The target is peptidyl-tRNA hydrolase from Archaea.

Target sequence: MVIAFRKDIDLGKGKIAAQVAHAAVSCALQAERHDKKHFRKWTESGQKKVVIRVNDLETIYVLKDRADQSGIINSLITDAGLTQIPPGTVTCLGIGPYDSDKLDEITGEFPLL

Starting minibinder sequence: MKKLTKEQKEQIKTIKRLKNEADTLVIKAELGDEEAREKFEEVREELFEKIMEALENGVDVLEILKEVGNAFNFFV

Co-folded model of the target and the binder:
């Protein structure tokens, strides 16, 4: 599972952790129902999560489009507390769980959070 | 979706379609697309109504979350 977090927003460590947790839970719930093979493999191998930093919202959009075109479960996370409602602020994108080599193809090279 | 009525299955299908549309629109709206912002508001309101209708019709919230993962992030 890869979680792409925007580096161009200012969040406290606790809020960053909560947003990453939202992404992980959302992806896992969908995968348990809709991609049981990759969900089981990921769960049995320790539920690895890699959090990467991405430059901006346009990068989130590109990564989401790539994941959608590959048929990979993904979840867009927003935080209403960062901006006036609506639509809130997009904070991160959860991608997977899936095969690590395919996730690496989708996400490219970004620094760890 | 075992044990769900035909009506309840259609409600969840509608919720999934609206959530997918809302996710696409929210990105475009934050990037400055005013047409997407206006459409997002319409879709967000409909999504809320359809979620509430499904819950009132006895759909378990977990059945919704397994389809869409994060159904409530737009409603605080």
């Amino acid at each position: 599972m890869v979680i792409a977090f925007r580096k161009d927003i200012d969040l406290g460590k606790g809020k960053i952790a909560a947003q990453v947790a939202h992404a992980a839970v959302s992806c896992a719930l969908q995968a348990e129902r809709h991609d049981k093979k990759h969900f089981r493999k990921w769960t049995e191998s320790g539920q690895k999560k890699v959090v990467i930093r991405v430059n901006d919202l346009e990068t989130i959009y590109v990564l989401k489009d790539r994941a959608d075109q590959s048929g990979i479960i993904n979840s867009l996370i927003t935080d209403a507390g960062l901006t006036q409602i609506p639509p809130g602020t997009v904070t991160c994108l959860g991608i997977g769980p899936y095969d690590s080599d395919k996730l690496d193809e989708i996400t490219g090279e970004f620094p760890l959070l | 979706m075992k044990k769900l009525t035909k009506e309840q299955k259609e409600q969840i299908k509608t919720i999934k379609r609206l959530k997918n549309e809302a996710d696409t629109l929210v990105i475009k709206a934050e990037l400055g697309d005013e047409e997407a912002r206006e459409k997002f508001e319409e879709v967000r309101e409909e999504l809320f109504e359809k979620i509430m209708e499904a819950l009132e019709n006895g759909v378990d919230v977990l059945e919704i979350l397994k389809e869409v993962g994060n159904a409530f992030n737009f409603f605080v």

All structures and binding effects described here are model predictions, not experimental findings.

## Design 1: Lys66 to Thr, Gly69 to Tyr

Built from the starting sequence, our first baseline, the variant with Lys66 to Thr and Gly69 to Tyr is predicted to be the weaker binder. Position 66 lies in the binder's third helix and position 69 in the following loop. Neither sequence can be placed reliably on the target, so contacts cannot explain the difference. Both mutations are dropped.

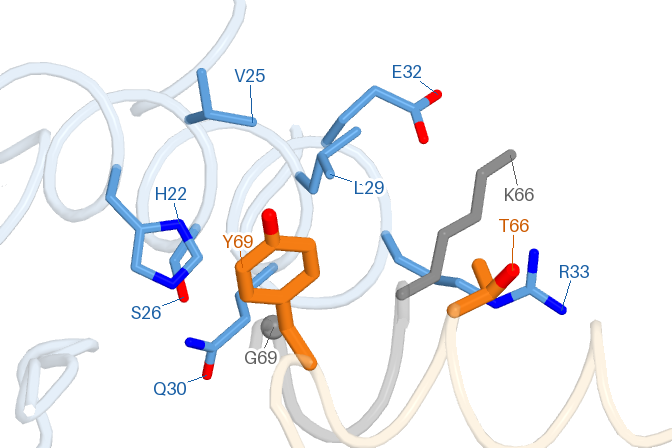
Lys66 to Thr and Gly69 to Tyr near target Ser26, Gln30 and Arg33, with old side chains gray, new ones orange and target residues blue. Dashes in these pictures mark polar contacts in a single prediction; the description keeps to bonds found in a majority of the models.

## Design 2: Lys66 to Met, Asn73 to Gln

With Lys66 to Met and Asn73 to Gln, predicted binding improves over the baseline, and a defined complex emerges. Met66 rests against target Glu32 and Arg33. Gln73, in the fourth helix, hydrogen-bonds to the backbone of target Leu76 and Thr78 and lies against Thr78. Methionine can fit along the carbon stems of charged side chains, while glutamine's extra length may help it reach the target strand. Either could account for the gain, and both enter the baseline.

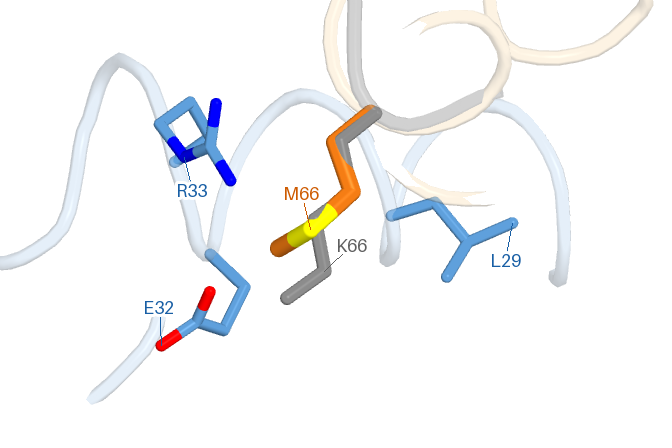
Lys66 to Met beside target Leu29, Glu32 and Arg33.

## Design 3: Glu41 to Gln, Asn70 to Gln

Given Glu41 to Gln and Asn70 to Gln, the binder ends up with far worse predicted binding. Glu41, in the second helix, only grazes target Pro86, whereas loop residue Asn70 hydrogen-bonds to target Ser26, Ser75 and Leu76. The variant has no dependable placement. Lengthening a well-connected amide seems the likelier cause, although the mutations are not separated. The baseline stands.

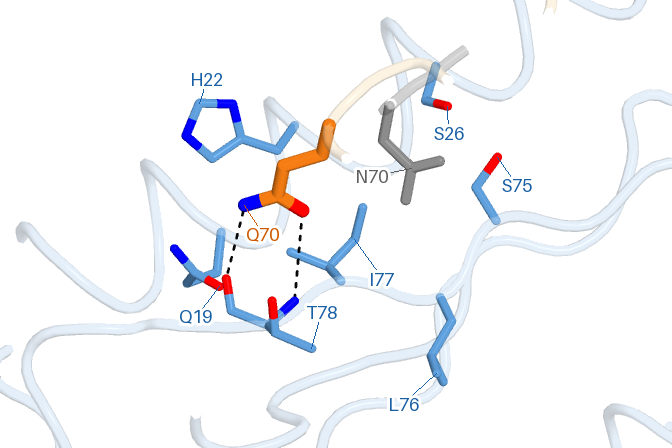
Asn70 to Gln among target His22, Ser26, Ser75 and Leu76.

## Design 4: Positions 40, 48, 70 and 74

When Phe40 to Gln, Phe48 to Gly, Asn70 to Asp and Phe74 to Tyr are combined, predicted binding goes up. Asp70 trades the asparagine's hydrogen bonds for one to target His22, a suitable partner for a carboxylate. In the fourth helix, Tyr74 settles against target Pro87, which Phe74 only brushes; aromatic rings often pair well with proline. In the second helix, Gln40 retains contact with that same proline, and position 48 makes no lasting contact either way.

Elsewhere, binder Val26 and Met66 gain packing against target Val90 and Leu29, respectively, and binder Glu67 shifts its packing from target His34 to Arg33. All four mutations are kept, with credit belonging to the set.

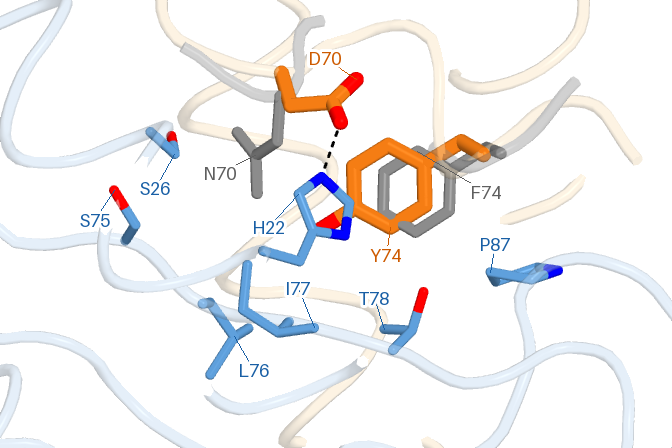
Asn70 to Asp and Phe74 to Tyr with target His22, Thr78 and Pro87.

## Design 5: Arg44 to Leu, Val68 to Tyr

If the binder acquires Arg44 to Leu and Val68 to Tyr, the complex is expected to be far less stable. In the baseline, Arg44 of the second helix leans on target Pro86, and Val68 of the third just reaches target Gln30. The variant no longer docks convincingly. Leucine may lack the necessary reach, or tyrosine may crowd its surroundings. Neither is retained.

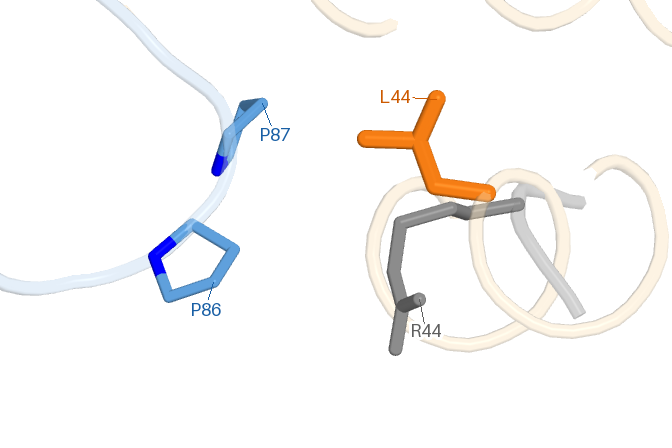
Arg44 to Leu near target Pro86 and Pro87.

## Design 6: Positions 30, 31, 65 and 70

Benchmarked against the baseline, the variant with Glu30 to His, Leu31 to Trp, Leu65 to Thr and Asp70 to Gln ranks far lower for predicted binding. In the baseline's first helix, Glu30 forms a salt bridge with target Arg6, and Leu31 sits against target Leu57 and Glu58. Binder Asp70 bonds to target His22, while Leu65 in the third helix hardly meets the target. Removing both carboxylates plausibly hurts, but the variant's placement is too uncertain to show this, and no mutation can be singled out. All are discarded.

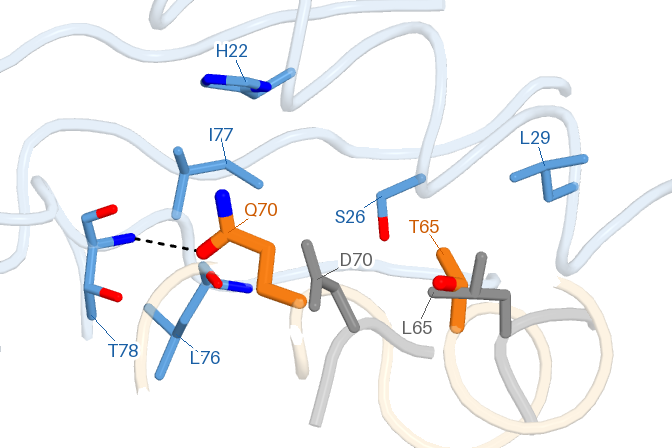
Asp70 to Gln and Leu65 to Thr near target His22, Ser26 and Leu29.

## Design 7: Positions 23, 27, 65 and 69

The variant built with Asp23 to Leu, Ile27 to Ser, Leu65 to Met and Gly69 to Asn is predicted to be much the weaker binder, with no clear docking position. In the baseline's first helix, Asp23 contacts target Leu76, and Ile27 covers a hydrophobic patch of target Leu57, Tyr61 and Leu76. Serine is probably too small and polar for that patch. Binder Leu65 and Gly69 make only glancing contacts, but their mutations may also contribute. The baseline is unchanged.

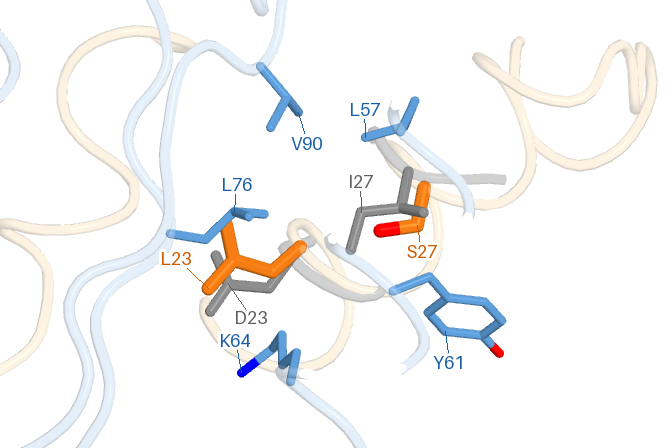
Ile27 to Ser and Asp23 to Leu, overlaid on the earlier design's pose, with target Leu57, Tyr61 and Leu76.

## Design 8: Ile51 to Leu

With Ile51 to Leu, computed binding improves over the baseline. Neither residue at this second-helix position holds a contact with the target, and binder Val26 even loses its packing against target Val90, so the contacts do not explain the gain. Leucine favors helices more than the β-branched isoleucine does and may steady the binder's fold. Leu51 is carried forward.

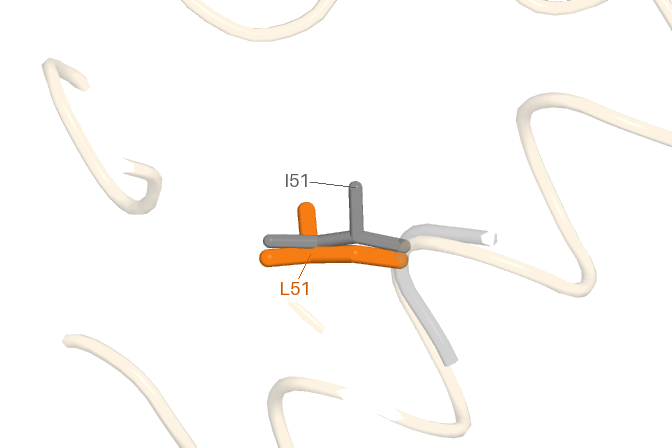
Ile51 to Leu, with no target residue close enough to draw.

## Design 9: Lys16 to Pro

As for Lys16 to Pro, the binder ends up binding far worse in the prediction. Lys16 merely skims target His34, and proline makes no persistent contact. The larger changes occur elsewhere: binder Val26 and Tyr74 lose their packing against target Pro87, and binder Glu67 against target Arg33, although binder Asp70 gains some against target His22. Proline cannot donate a backbone hydrogen bond, so it probably distorts the first helix and shifts the interface. Lys16 stays.

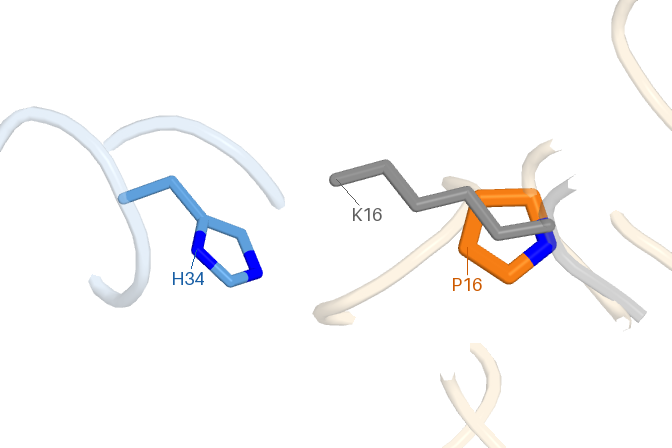
Lys16 to Pro near target His34.

## Design 10: Glu30 to Arg, Glu67 to Asp

With Glu30 to Arg and Glu67 to Asp, predicted binding goes down sharply, and no reliable complex remains. Both glutamates form salt bridges in the baseline, Glu30 with target Arg6 and third-helix Glu67 with target Arg33. Glu67 also hydrogen-bonds to target His34. Arginine at position 30 would bring like charges together, and the shorter aspartate may fail to reach its partners. Either could be responsible, and both are rejected.

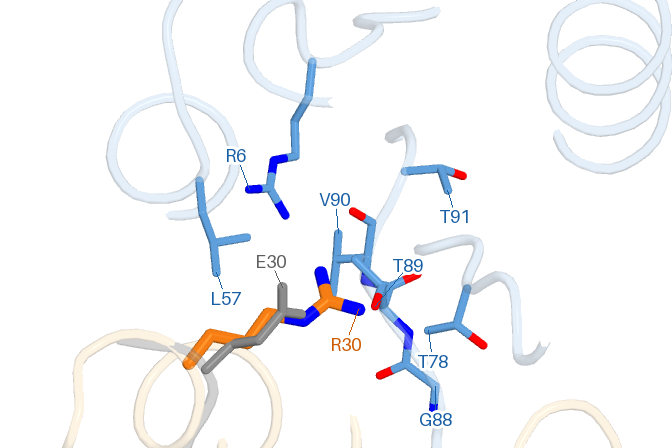
Glu30 to Arg, overlaid on the earlier design's pose, with target Arg6, Leu57, Thr89 and Val90.

## Design 11: Gly69 to Ser

If the binder acquires Gly69 to Ser, the complex is predicted to be much less stable. Gly69 makes only faint contact with target Ser26 and Gln30, yet this small addition leaves the binder without a settled position. The loop may need backbone angles that favor glycine, or there may be no room for a side chain. Both readings agree with designs 1 and 7, which also replace this residue. Gly69 remains.

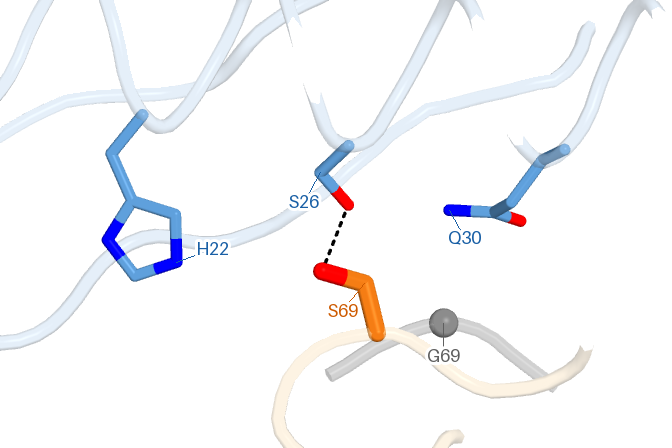
Gly69 to Ser beside target His22, Ser26 and Gln30.

## Design 12: Glu56 to Ala

Compared with the baseline, the Glu56 to Ala variant ranks about equally for predicted binding. Neither side chain engages the target from this second-helix site, which may explain its tolerance. A new hydrogen bond from the backbone of binder Met66 to target His34 brings no evident benefit. The mutation is not adopted.

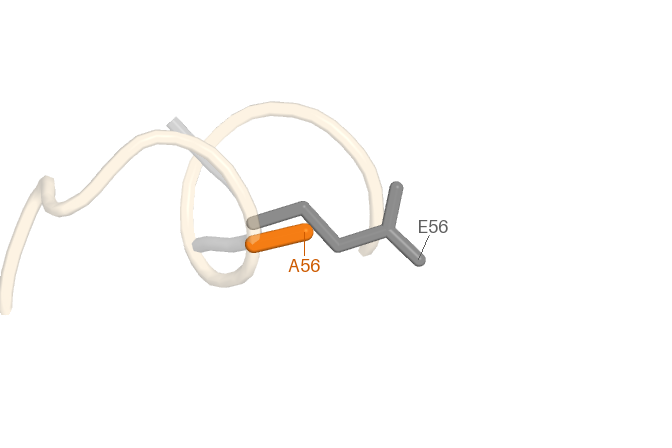
Glu56 to Ala, with no target residue within drawing range.

## Design 13: Val61 to Lys

Built from the baseline, the Val61 to Lys variant is the stronger predicted binder. This third-helix position has no sustained target contact before or after, although binder Asp70 gains packing against target His22. The effect is presumably indirect, perhaps reflecting lysine's greater helix propensity or its charge. Lys61 joins the baseline.

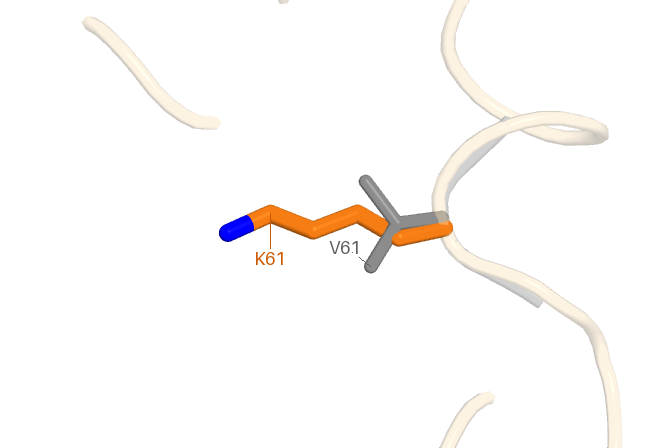
Val61 to Lys, with no target residue near enough to show.

## Design 14: Glu30 to Asn, Met66 to Thr

With Glu30 to Asn and Met66 to Thr, modelled binding deteriorates versus the baseline. Asn30 still contacts target Leu57 and bonds to the backbone of target Val90, even adding a bond to that of Gly88, but it loses the Arg6 salt bridge and the packing against Thr89. Thr66 retains target Arg33 but gives up Leu29 and Glu32. Binder Val26 regains target Val90, yet the lost charge, the reduced packing or both apparently matter more. Neither mutation is kept.

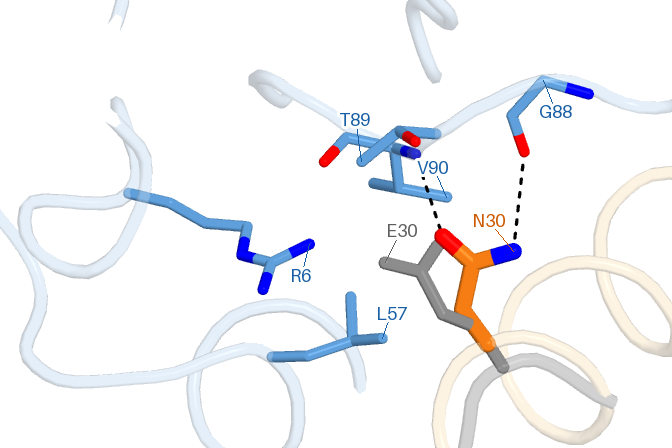
Glu30 to Asn with target Arg6, Leu57, Gly88 and Val90.

## Design 15: Ile27 to Val

As for Ile27 to Val, the binder ends up with worse predicted binding. Valine meets the same target residues, Leu57, Tyr61 and Leu76, but with one carbon fewer it probably fills the space less completely. Binder Asp70 also loses its packing against target His22. The baseline keeps isoleucine.

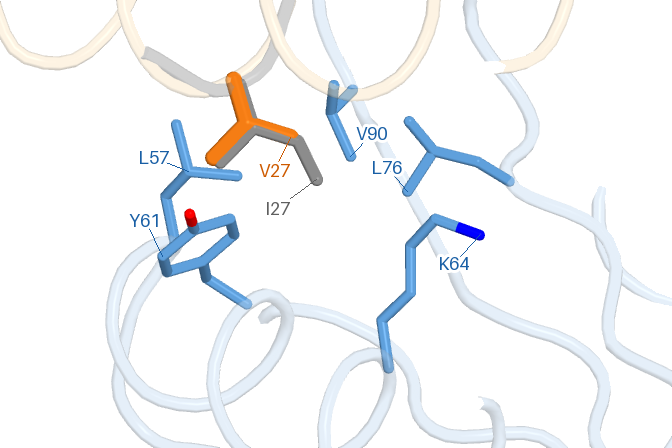
Ile27 to Val against target Leu57, Tyr61 and Leu76.

## Design 16: Lys28 to Gly

With Lys28 to Gly, predicted binding goes down. Lys28 touches target Tyr61 only lightly, and glycine loses even that. So slight a contact is an incomplete explanation: glycine's flexibility may also loosen the first helix, which presents binder Ile27, Glu30 and Leu31 to the target. The mutation is set aside.

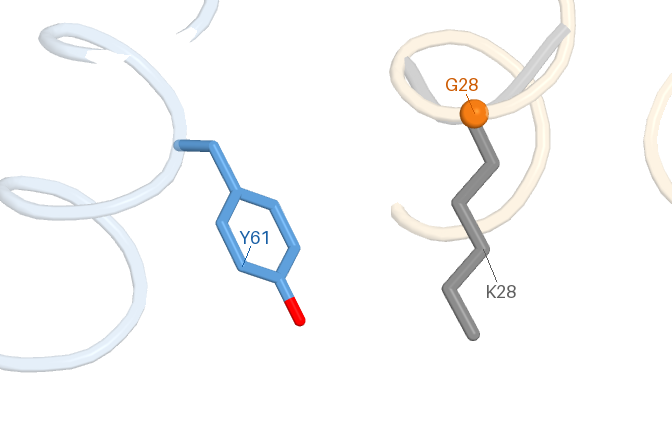
Lys28 to Gly near target Tyr61.

## Design 17: Ile27 to Leu

If the binder acquires Ile27 to Leu, the complex is expected to be about as stable as before. Leucine preserves the contacts with target Leu57, Tyr61 and Leu76 and adds Lys64 and Val90. Binder Leu31 and Tyr74 also pick up target Tyr61 and Thr78, respectively. More contacts therefore need not mean stronger predicted binding. Read alongside the valine result, this suggests that hydrophobic volume matters more here than branching. Ile27 is retained.

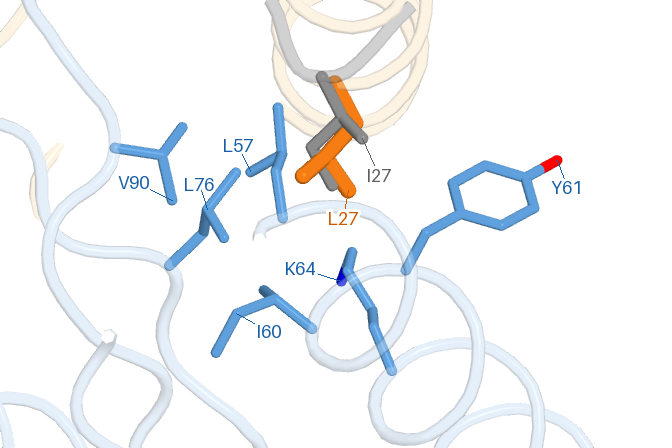
Ile27 to Leu among target Leu57, Tyr61, Lys64, Leu76 and Val90.

## What the target wants from a binder

The best overall is design 13, predicted to bind far better than the start, with a confidently modelled interface. It carries Phe40 to Gln, Phe48 to Gly, Ile51 to Leu, Val61 to Lys, Lys66 to Met, Asn70 to Asp, Asn73 to Gln and Phe74 to Tyr.

Final sequence: MKKLTKEQKEQIKTIKRLKNEADTLVIKAELGDEEAREKQEEVREELGEKLMEALENGVDKLEILMEVGDAFQYFV

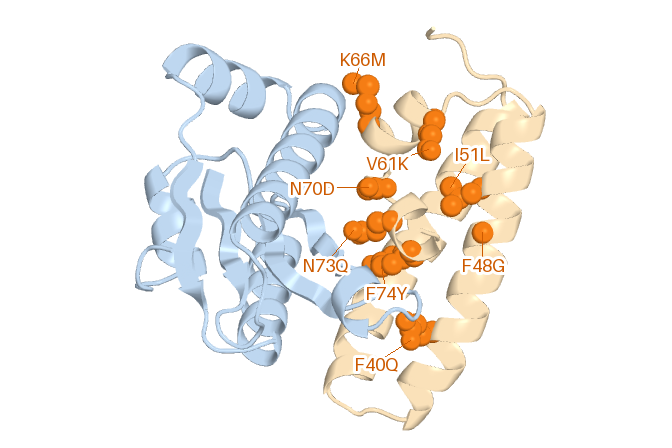
The whole final complex, with the target pale blue, the binder pale orange and side chains that differ from the start as orange spheres.

On the binder's first helix, the predictions favor isoleucine or leucine at position 27 for the target's Leu57, Tyr61 and Leu76 patch, flanked by nonpolar Val26 and Leu31, and a glutamate at 30 facing target Arg6. On the third helix, they favor a long, flexible Met66 against target Leu29, Glu32 and Arg33, with binder Glu63 and Glu67 pairing with that arginine. Binder Asp70 supplies a hydrogen bond to target His22, and Gln73 an amide for the target strand at Leu76 and Thr78. Binder Gln40, Arg44 and Tyr74 cover target Pro86 and Pro87. Apart from position 27, these preferences rest on modelled contacts and, at most, grouped mutations.

The predictions also reward residues with little or no target contact: Gly69 in the loop, and Leu51 and Lys61 in the helices. They disfavor a smaller residue at 27, proline at 16, glycine at 28, a side chain at 69, and the tested combinations that remove the negative charge at 30 or place glutamine at 70.